# Tuning a minibinder against a clostridial UPF0122 protein

The starting design is a 65-residue minibinder of three helices, lying against a largely helical surface of UPF0122 protein DEA47_01405 from Clostridia (possibly a single domain of it).

Target: MLVLEKTDRINILFDIYGCLLTERQRELIMMYYFEDLSLAEIAEELGISRQAVFFGLKRSEELLEKYESSLGLLKKLNNYEEQINRVIDLLKDYRATGEEDKLNSAIVSLEKISNYWQFIN

Starting design: SALELLIFLLDFEELFDEVREALRDIAEEEGEDAFSSPGEIEEAVQAFAENFREFLRRRRRRRRQ

Computed backbone of the complex, before any changes:
């Protein structure tokens, strides 16, 4: 479901970039996404209108996405994790079969991982 | 582990420079007063550095290996 996918993404982006938000923005994200409070409950807790909560949440979500658009750290990590998992699989295949092509492919993949960091940083 | 190797290879100084610039640019574009002064930007960068290292540690699935 699209809402569940958005929730998972916002949780991860908040873990990365949450310290770059204002204190109020962090409060809104925490109450809604981590404490599962409704908009009405957050509004009551903070003493503001439900509409202000909704707008503040949307603003906070947009800022998290802007940081990821600018810095790409989640994308970079996912790419590295995929490449590392591929290397692990190639090495497991090499251990099982002795096929030198698997070892050579693992080495090439490791070289790409090293170069990827240089290009991004 | 593999994640620890990637963290070791990461040039944090260049990353922090990019975070600093992104904070400056996004705060200017979005009008966020909390990040409009040089001192507030540096505090945010340092908080990010500590948080990002902890985030990477939590994400490691191979800590149990």
């Amino acid at each position: 479901m699209l809402v569940l996918e958005k929730t998972d993404r916002i949780n991860i982006l908040f873990d990365i970039y949450g310290c770059l938000l204002t204190e109020r923005q962090r409060e809104l994200i925490m109450m809604y996404y981590f404490e599962d409070l409704s908009l009405a409950e957050i509004a009551e807790e903070l003493g503001i209108s439900r509409q202000a909560v909704f707008f503040g949440l949307k603003r906070s979500e947009e800022l998290l996405e802007k940081y990821e658009s600018s810095l790409g750290l989640l994308k970079k990590l996912n790419n590295y994790e995929e490449q590392i998992n591929r290397v692990i699989d190639l090495l497991k295949d090499y251990r099982a079969t002795g096929e030198e092509d698997k070892l050579n492919s693992a080495i090439v993949s490791l070289e790409k991982i090293s170069n990827y960091w240089q290009f991004i940083n | 582990s593999a994640l620890e190797l990637l963290i070791f290879l990461l040039d944090f100084e260049e990353l922090f420079d990019e975070v600093r610039e992104a904070l400056r640019d996004i705060a200017e574009e979005e009008g966020e007063d909390a990040f409009s002064s040089p001192g507030e930007i540096e505090e945010a960068v340092q908080a990010f550095a500590e948080n990002f290292r902890e985030f990477l540690r939590r994400r490691r699935r191979r800590r149990r290996q």

All structures and binding effects here come from modelling, not from experiments.

The binder's first helix leans on target Y80 and W117. Its second covers target L20, Y67 and L71, and its third lays F48, F52 and F55 around target I16. Salt bridges reach target R59, K66 and E81. Each candidate makes one or more swaps in the baseline, the best binder so far.

## 1. L15->I

Binder L15, in the second helix, rests on target L73. Assume it becomes isoleucine: is binding predicted to drop?

No, it is predicted to stay about level, and the baseline stands. I15 still meets L73, and binder E18 gains a salt bridge to target K76. Either greasy isomer apparently serves here.

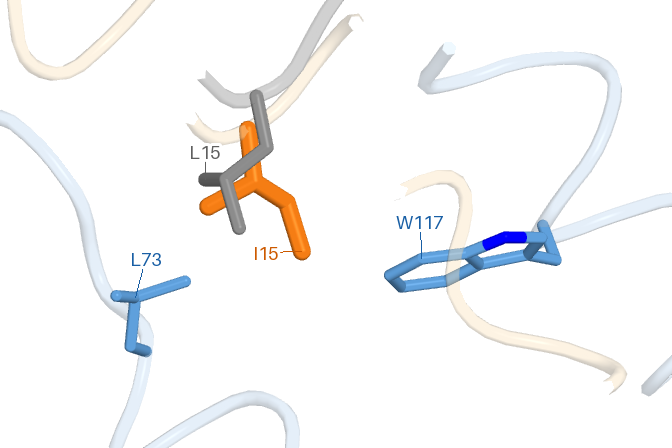
L15->I near target L73 and W117, with the old side chain gray, the new one orange and target residues blue. Dashes in these pictures mark polar contacts in a single prediction; the description keeps to bonds found in a majority of the models.

## 2. E30->H

Binder E30, in the second helix, forms salt bridges with target R59 and K66 and touches L63. Might the histidine variant be expected to bind more poorly?

Yes, poorer binding is expected. H30 keeps a hydrogen bond to R59 involving the backbone and still touches L63, but both salt bridges vanish. This basic patch probably needs a negative partner.

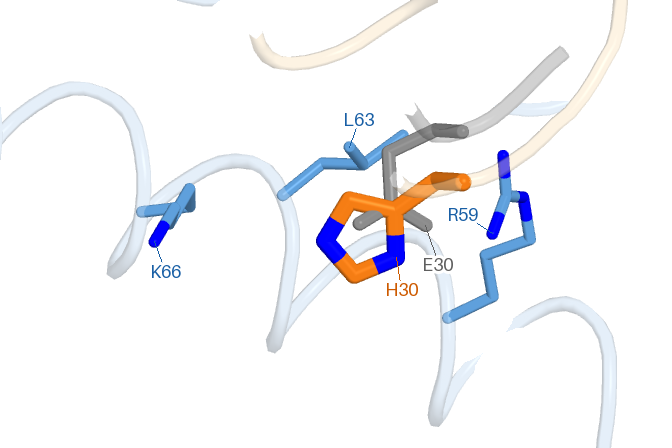
E30->H beside target R59, L63 and K66.

## 3. F48->Y

Binder F48, in the third helix, nestles among target I16, Y17, C19, L20 and L73. Is the tyrosine variant going to bind worse in the model?

Yes, far worse. No reliable bound arrangement emerges, so its contacts are unknown. The added hydroxyl may be hard to bury in such a snug, oily site.

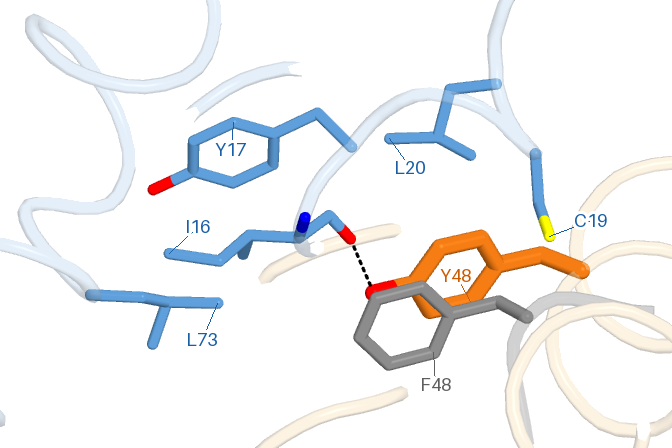
F48->Y with target I16, Y17, C19, L20 and L73.

## 4. R62->K

Binder R62, late in the third helix, has no lasting contact with the target. With lysine there, is binding predicted to fall?

No, it should hold roughly steady, so the baseline stays. K62 keeps the charge and also remains off the target, which likely explains the indifference. Elsewhere, binder A2 gains a backbone hydrogen bond with target Y80.

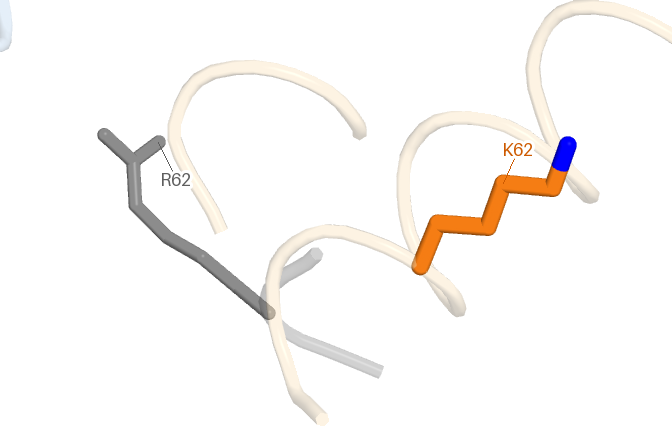
R62->K, with the old binder overlaid on the new pose and no target residue near enough to draw.

## 5. E32->I

Binder E32, in the loop after the second helix, makes a salt bridge with target R59. Might isoleucine be expected to bind more poorly?

No, it should bind better, and it becomes the baseline. I32 settles against target L63, while binder A47 takes over from F48 on target C19. Covering a leucine plausibly pays more than the lost bridge, especially with binder E30 still pairing with R59.

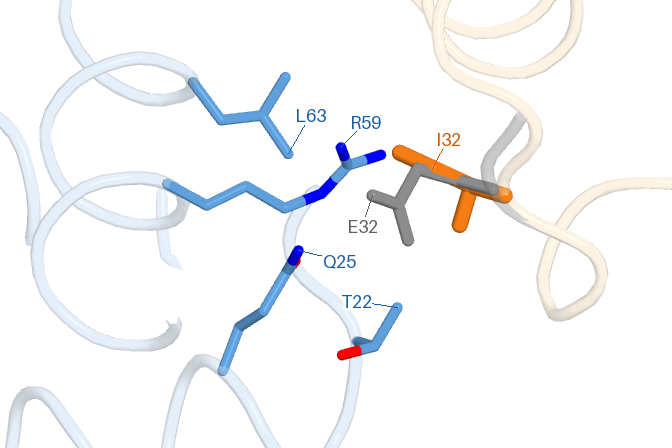
E32->I near target T22, Q25, R59 and L63.

## 6. F8->S + R60->A

Neither binder F8, in the first helix, nor R60, in the third, touches the target consistently. Is this double variant going to bind worse in the prediction?

No, better, and both swaps are carried forward. The new residues also stay clear, but binder L3 gains contact with target E81, binder L6 a backbone hydrogen bond with Y80, and binder R59 contact with L77. The helices may sit slightly differently; neither swap can be credited alone.

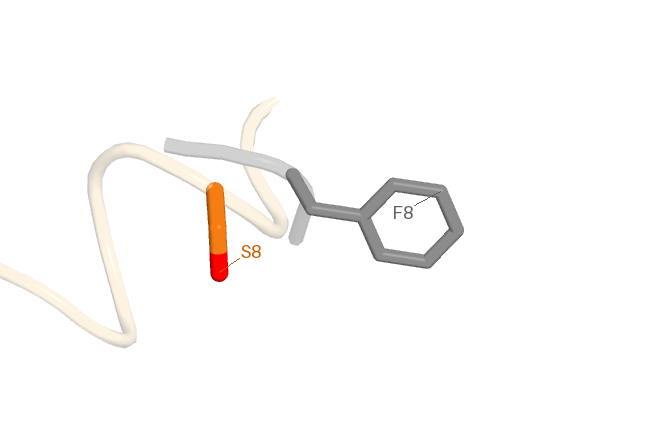
F8->S, with no target residue close enough to show.

## 7. I26->V

Binder I26, in the second helix, lies against target K66 and Y67. Suppose it shrinks to valine: is binding predicted to drop?

Yes, a drop is predicted. V26 touches the same residues, though binder F35 loses target L21 as other contacts shuffle. With one carbon fewer, valine probably fills the space less well.

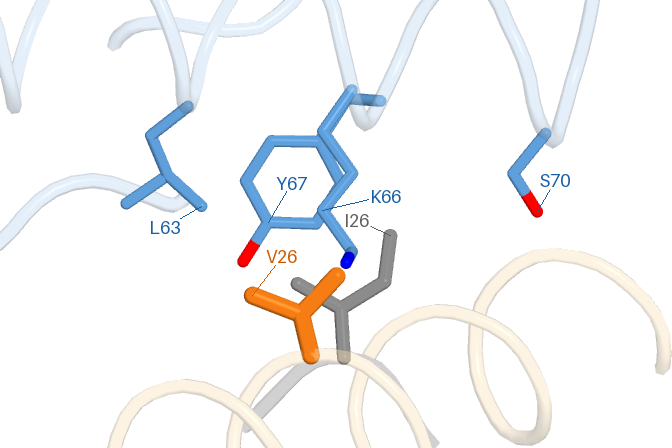
I26->V among target L63, K66, Y67 and S70.

## 8. F35->W

Binder F35, in the loop before the third helix, covers target L20 and L21. Might tryptophan be expected to bind more poorly?

Yes, weaker binding is expected. W35 keeps only L20, and binder V19 slips off that same leucine. The larger ring seems to fit less well than phenylalanine.

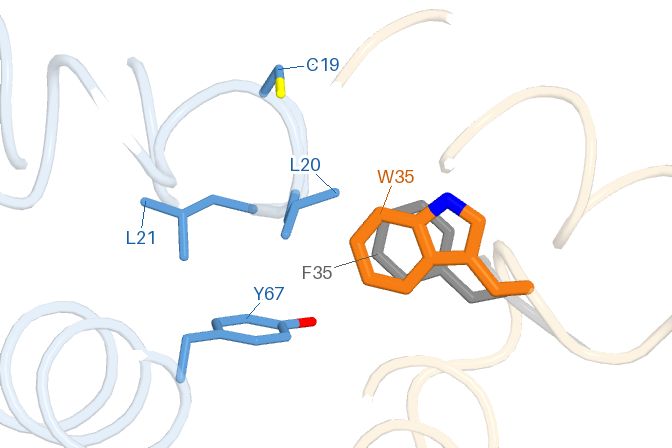
F35->W with target C19, L20, L21 and Y67.

## 9. A44->F

Binder A44, in the third helix, only grazes target C19 and L20. Is the phenylalanine variant going to bind worse in the model?

Yes, much worse. F44 reaches L20, but binder V19, F35 and A47 lose their contacts with target L20, L21 and C19, respectively. The ring likely crowds a space suited to a tiny side chain.

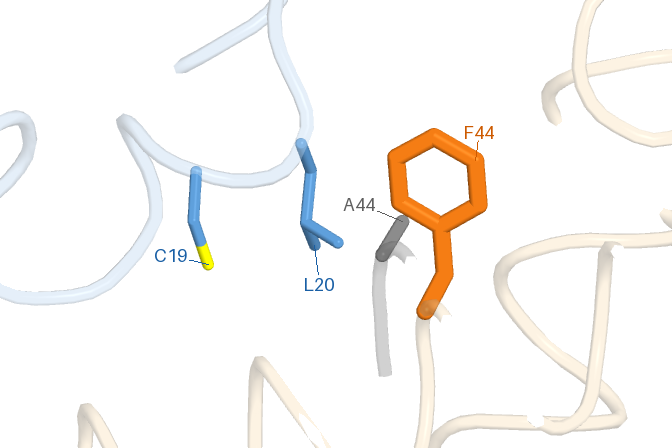
A44->F beside target C19 and L20.

## 10. F35->K

Assume binder F35, the loop's cover for target L20 and L21, becomes lysine. Is binding predicted to decline?

Yes, it is predicted to decline. K35 hydrogen-bonds to the backbone of target C19, but abandons both leucines and brings its positive charge near target R26. Binder I32 also leaves target L63. Together with the tryptophan result, this suggests the site wants both greasiness and the right size.

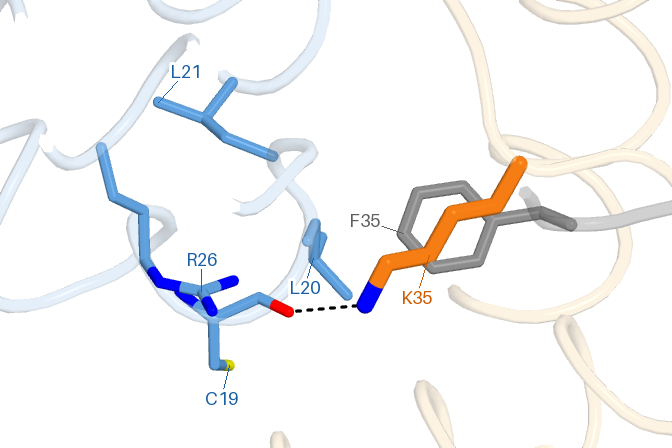
F35->K with target C19, L20, L21 and R26.

## 11. D11->I

Binder D11, in the loop after the first helix, just brushes target N121. Might isoleucine be expected to bind more poorly?

Yes, it should bind less well. I11 finds no steady partner. Binder L5 gains target W117, but binder A2 loses I84 and L6 loses its hydrogen bond with Y80. Direct contacts explain little; aspartate may help shape the turn.

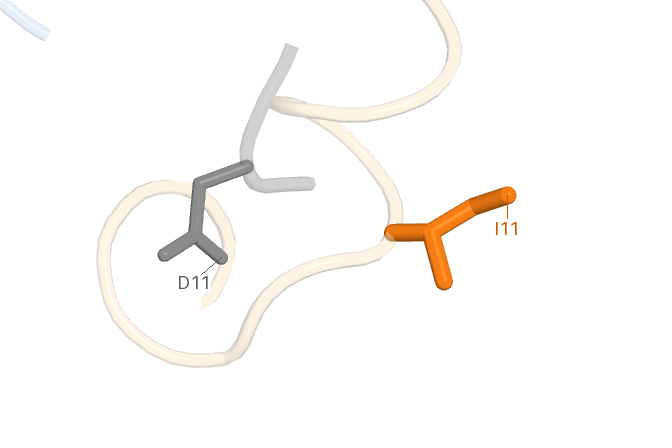
D11->I, with the old binder superimposed on the new pose and no target residue within drawing range.

## 12. A22->L + E30->Y

In the second helix, binder A22 touches target L71, while E30 pairs with target R59 and K66. Is this variant going to bind worse in the prediction?

Yes, worse. L22 spreads over target Y67, S70 and L71; Y30 still meets R59 but forms neither salt bridge. Losing the charge could hurt, as it seems to with histidine, but this candidate cannot separate the swaps.

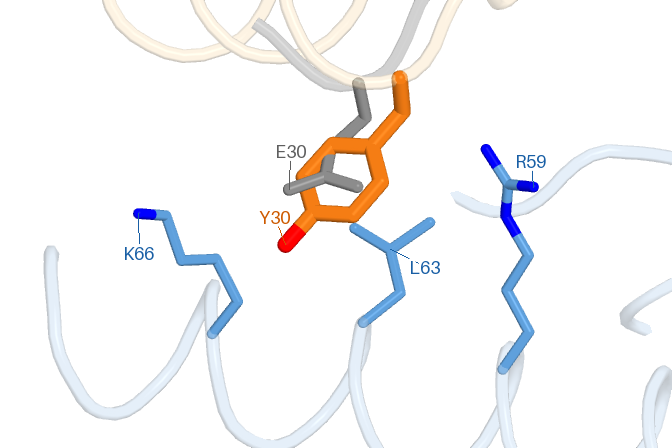
E30->Y beside target R59, L63 and K66.

## 13. A44->N

Suppose binder A44, lightly touching target C19 and L20, becomes asparagine. Is binding predicted to drop?

Yes, it is predicted to fall. N44 makes no firmer contact, and binder V19, F35 and A47 lose the same partners as with phenylalanine. Even modest extra bulk appears disruptive, and the amide finds no hydrogen bond on the target.

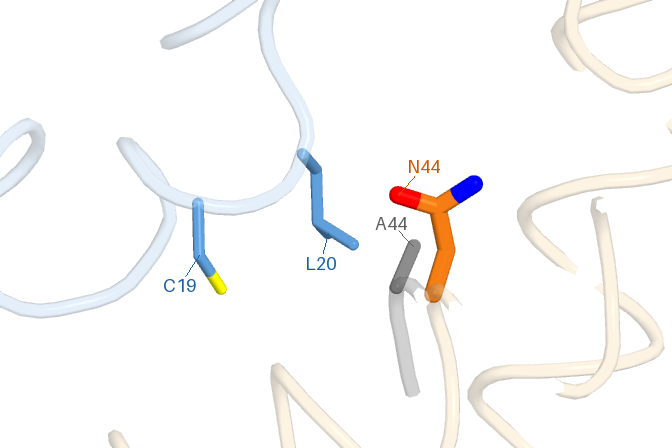
A44->N next to target C19 and L20.

## 14. F48->M

In the current baseline, binder F48 presses on target I16, L20 and L73. Might methionine be expected to bind more poorly?

Yes, poorer binding is expected. M48 lies against target Y17, C19 and L20, giving up I16 and L73. A flexible chain apparently cannot span the site as the flat ring does, though it fares less badly against its baseline than tyrosine does.

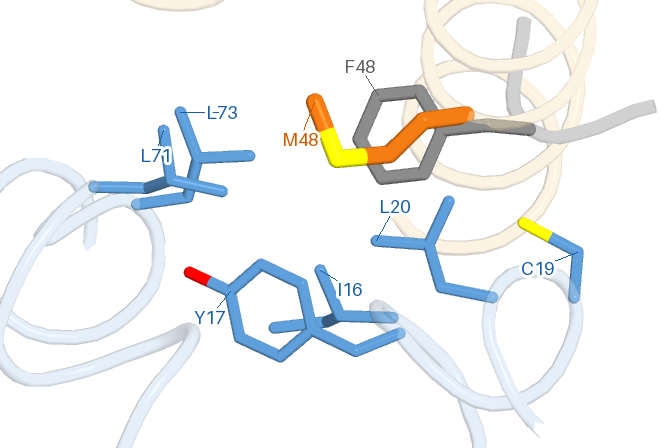
F48->M among target I16, Y17, C19, L20, L71 and L73.

## 15. L15->I

Binder L15 still rests on target L73, but the baseline now carries S8, I32 and A60. Is the isoleucine variant going to bind worse in this model?

No, better, and it becomes the baseline. I15 now meets target F119, as does binder E14. Binder D11 makes a backbone-to-backbone hydrogen bond with F119, and binder L6 reaches target I120. Engaging the target's tail likely outweighs the losses, including backbone hydrogen bonds at binder L6 and E30. Given the level result in candidate 1, the benefit seems to depend on the intervening swaps.

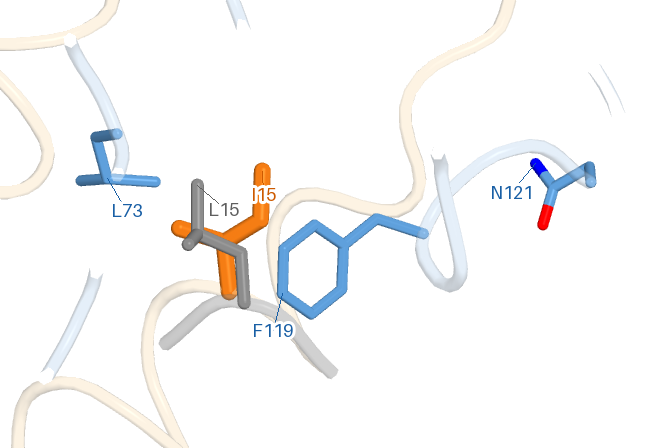
L15->I near target L73, F119 and N121.

## 16. A22->L

Binder A22 sits against target L71. Assume leucine is introduced on its own: is binding predicted to drop?

Yes, a steep drop is predicted. L22 touches target Y67, S70 and L71, but binder D11 and E14 lose F119, and L6 loses I120. The added bulk may prop the helix away, costing the hold on the target's tail.

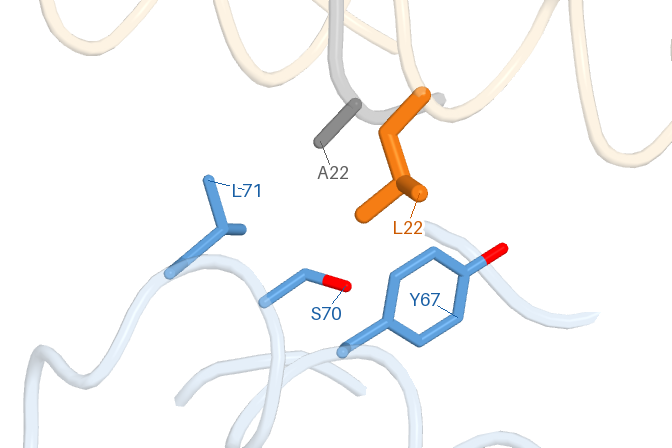
A22->L against target Y67, S70 and L71.

## 17. A22->L + E40->G

Binder A22 touches target L71, whereas E40, in the third helix, has no steady target partner. Might this pair of swaps be expected to bind more poorly?

Yes, far poorer binding is expected. L22 again meets target Y67, S70 and L71, binder D11 and E14 again lose F119, and G40 stays off the target. Leucine alone causes a large predicted loss, so it is the likely cause; glycine offers no rescue.

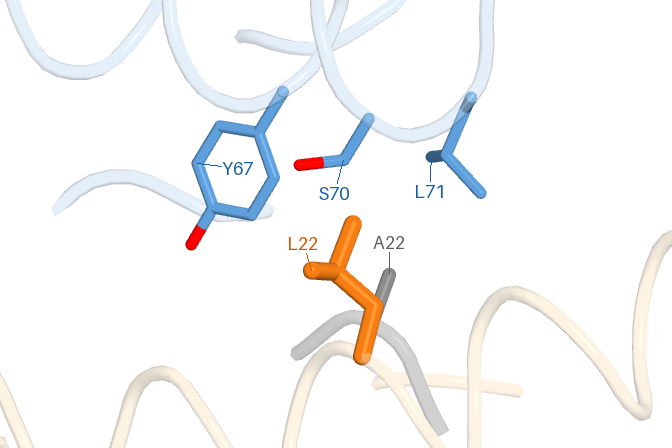
A22->L with target Y67, S70 and L71.

## What does this target want from a binder?

The best design is candidate 15, carrying F8->S + L15->I + E32->I + R60->A. It is predicted to bind far better than the start, with a confidently modelled interface.

Final design: SALELLISLLDFEEIFDEVREALRDIAEEEGIDAFSSPGEIEEAVQAFAENFREFLRRRARRRRQ

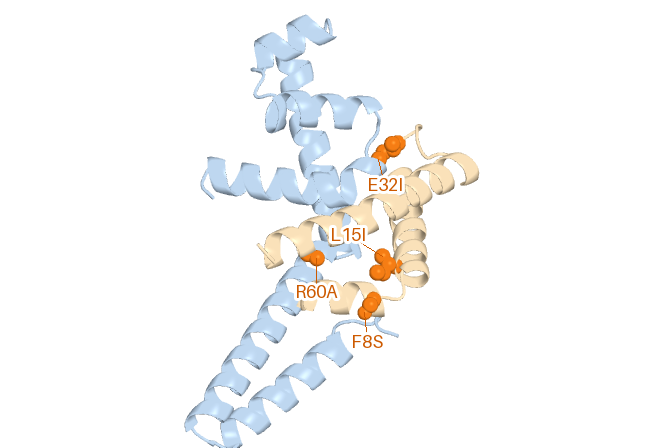
The final complex, with the target pale blue, the binder pale orange and changed side chains as orange spheres.

The predictions favor a closely fitted hydrophobic centre: phenylalanine at binder 48 against target I16, Y17, L20 and L73, phenylalanine at 35 over L20 and L21, and isoleucine at 26 against K66 and Y67. Binder V19, L23, F52 and F55 extend this surface, though they go untested. Binder positions 22 and 44 do best as alanine.

At the edges, the models favor glutamate at binder 30 for target R59 and K66, and isoleucine at 32 for L63. With S8, I32 and A60 present, they prefer isoleucine at binder 15, which joins D11 in holding target F119.

They disfavor extra bulk at binder 22 or 44, a hydroxyl or flexible chain at 48, a larger ring or positive charge at 35, a shorter side chain at 26, isoleucine at 11, and loss of the acid at 30.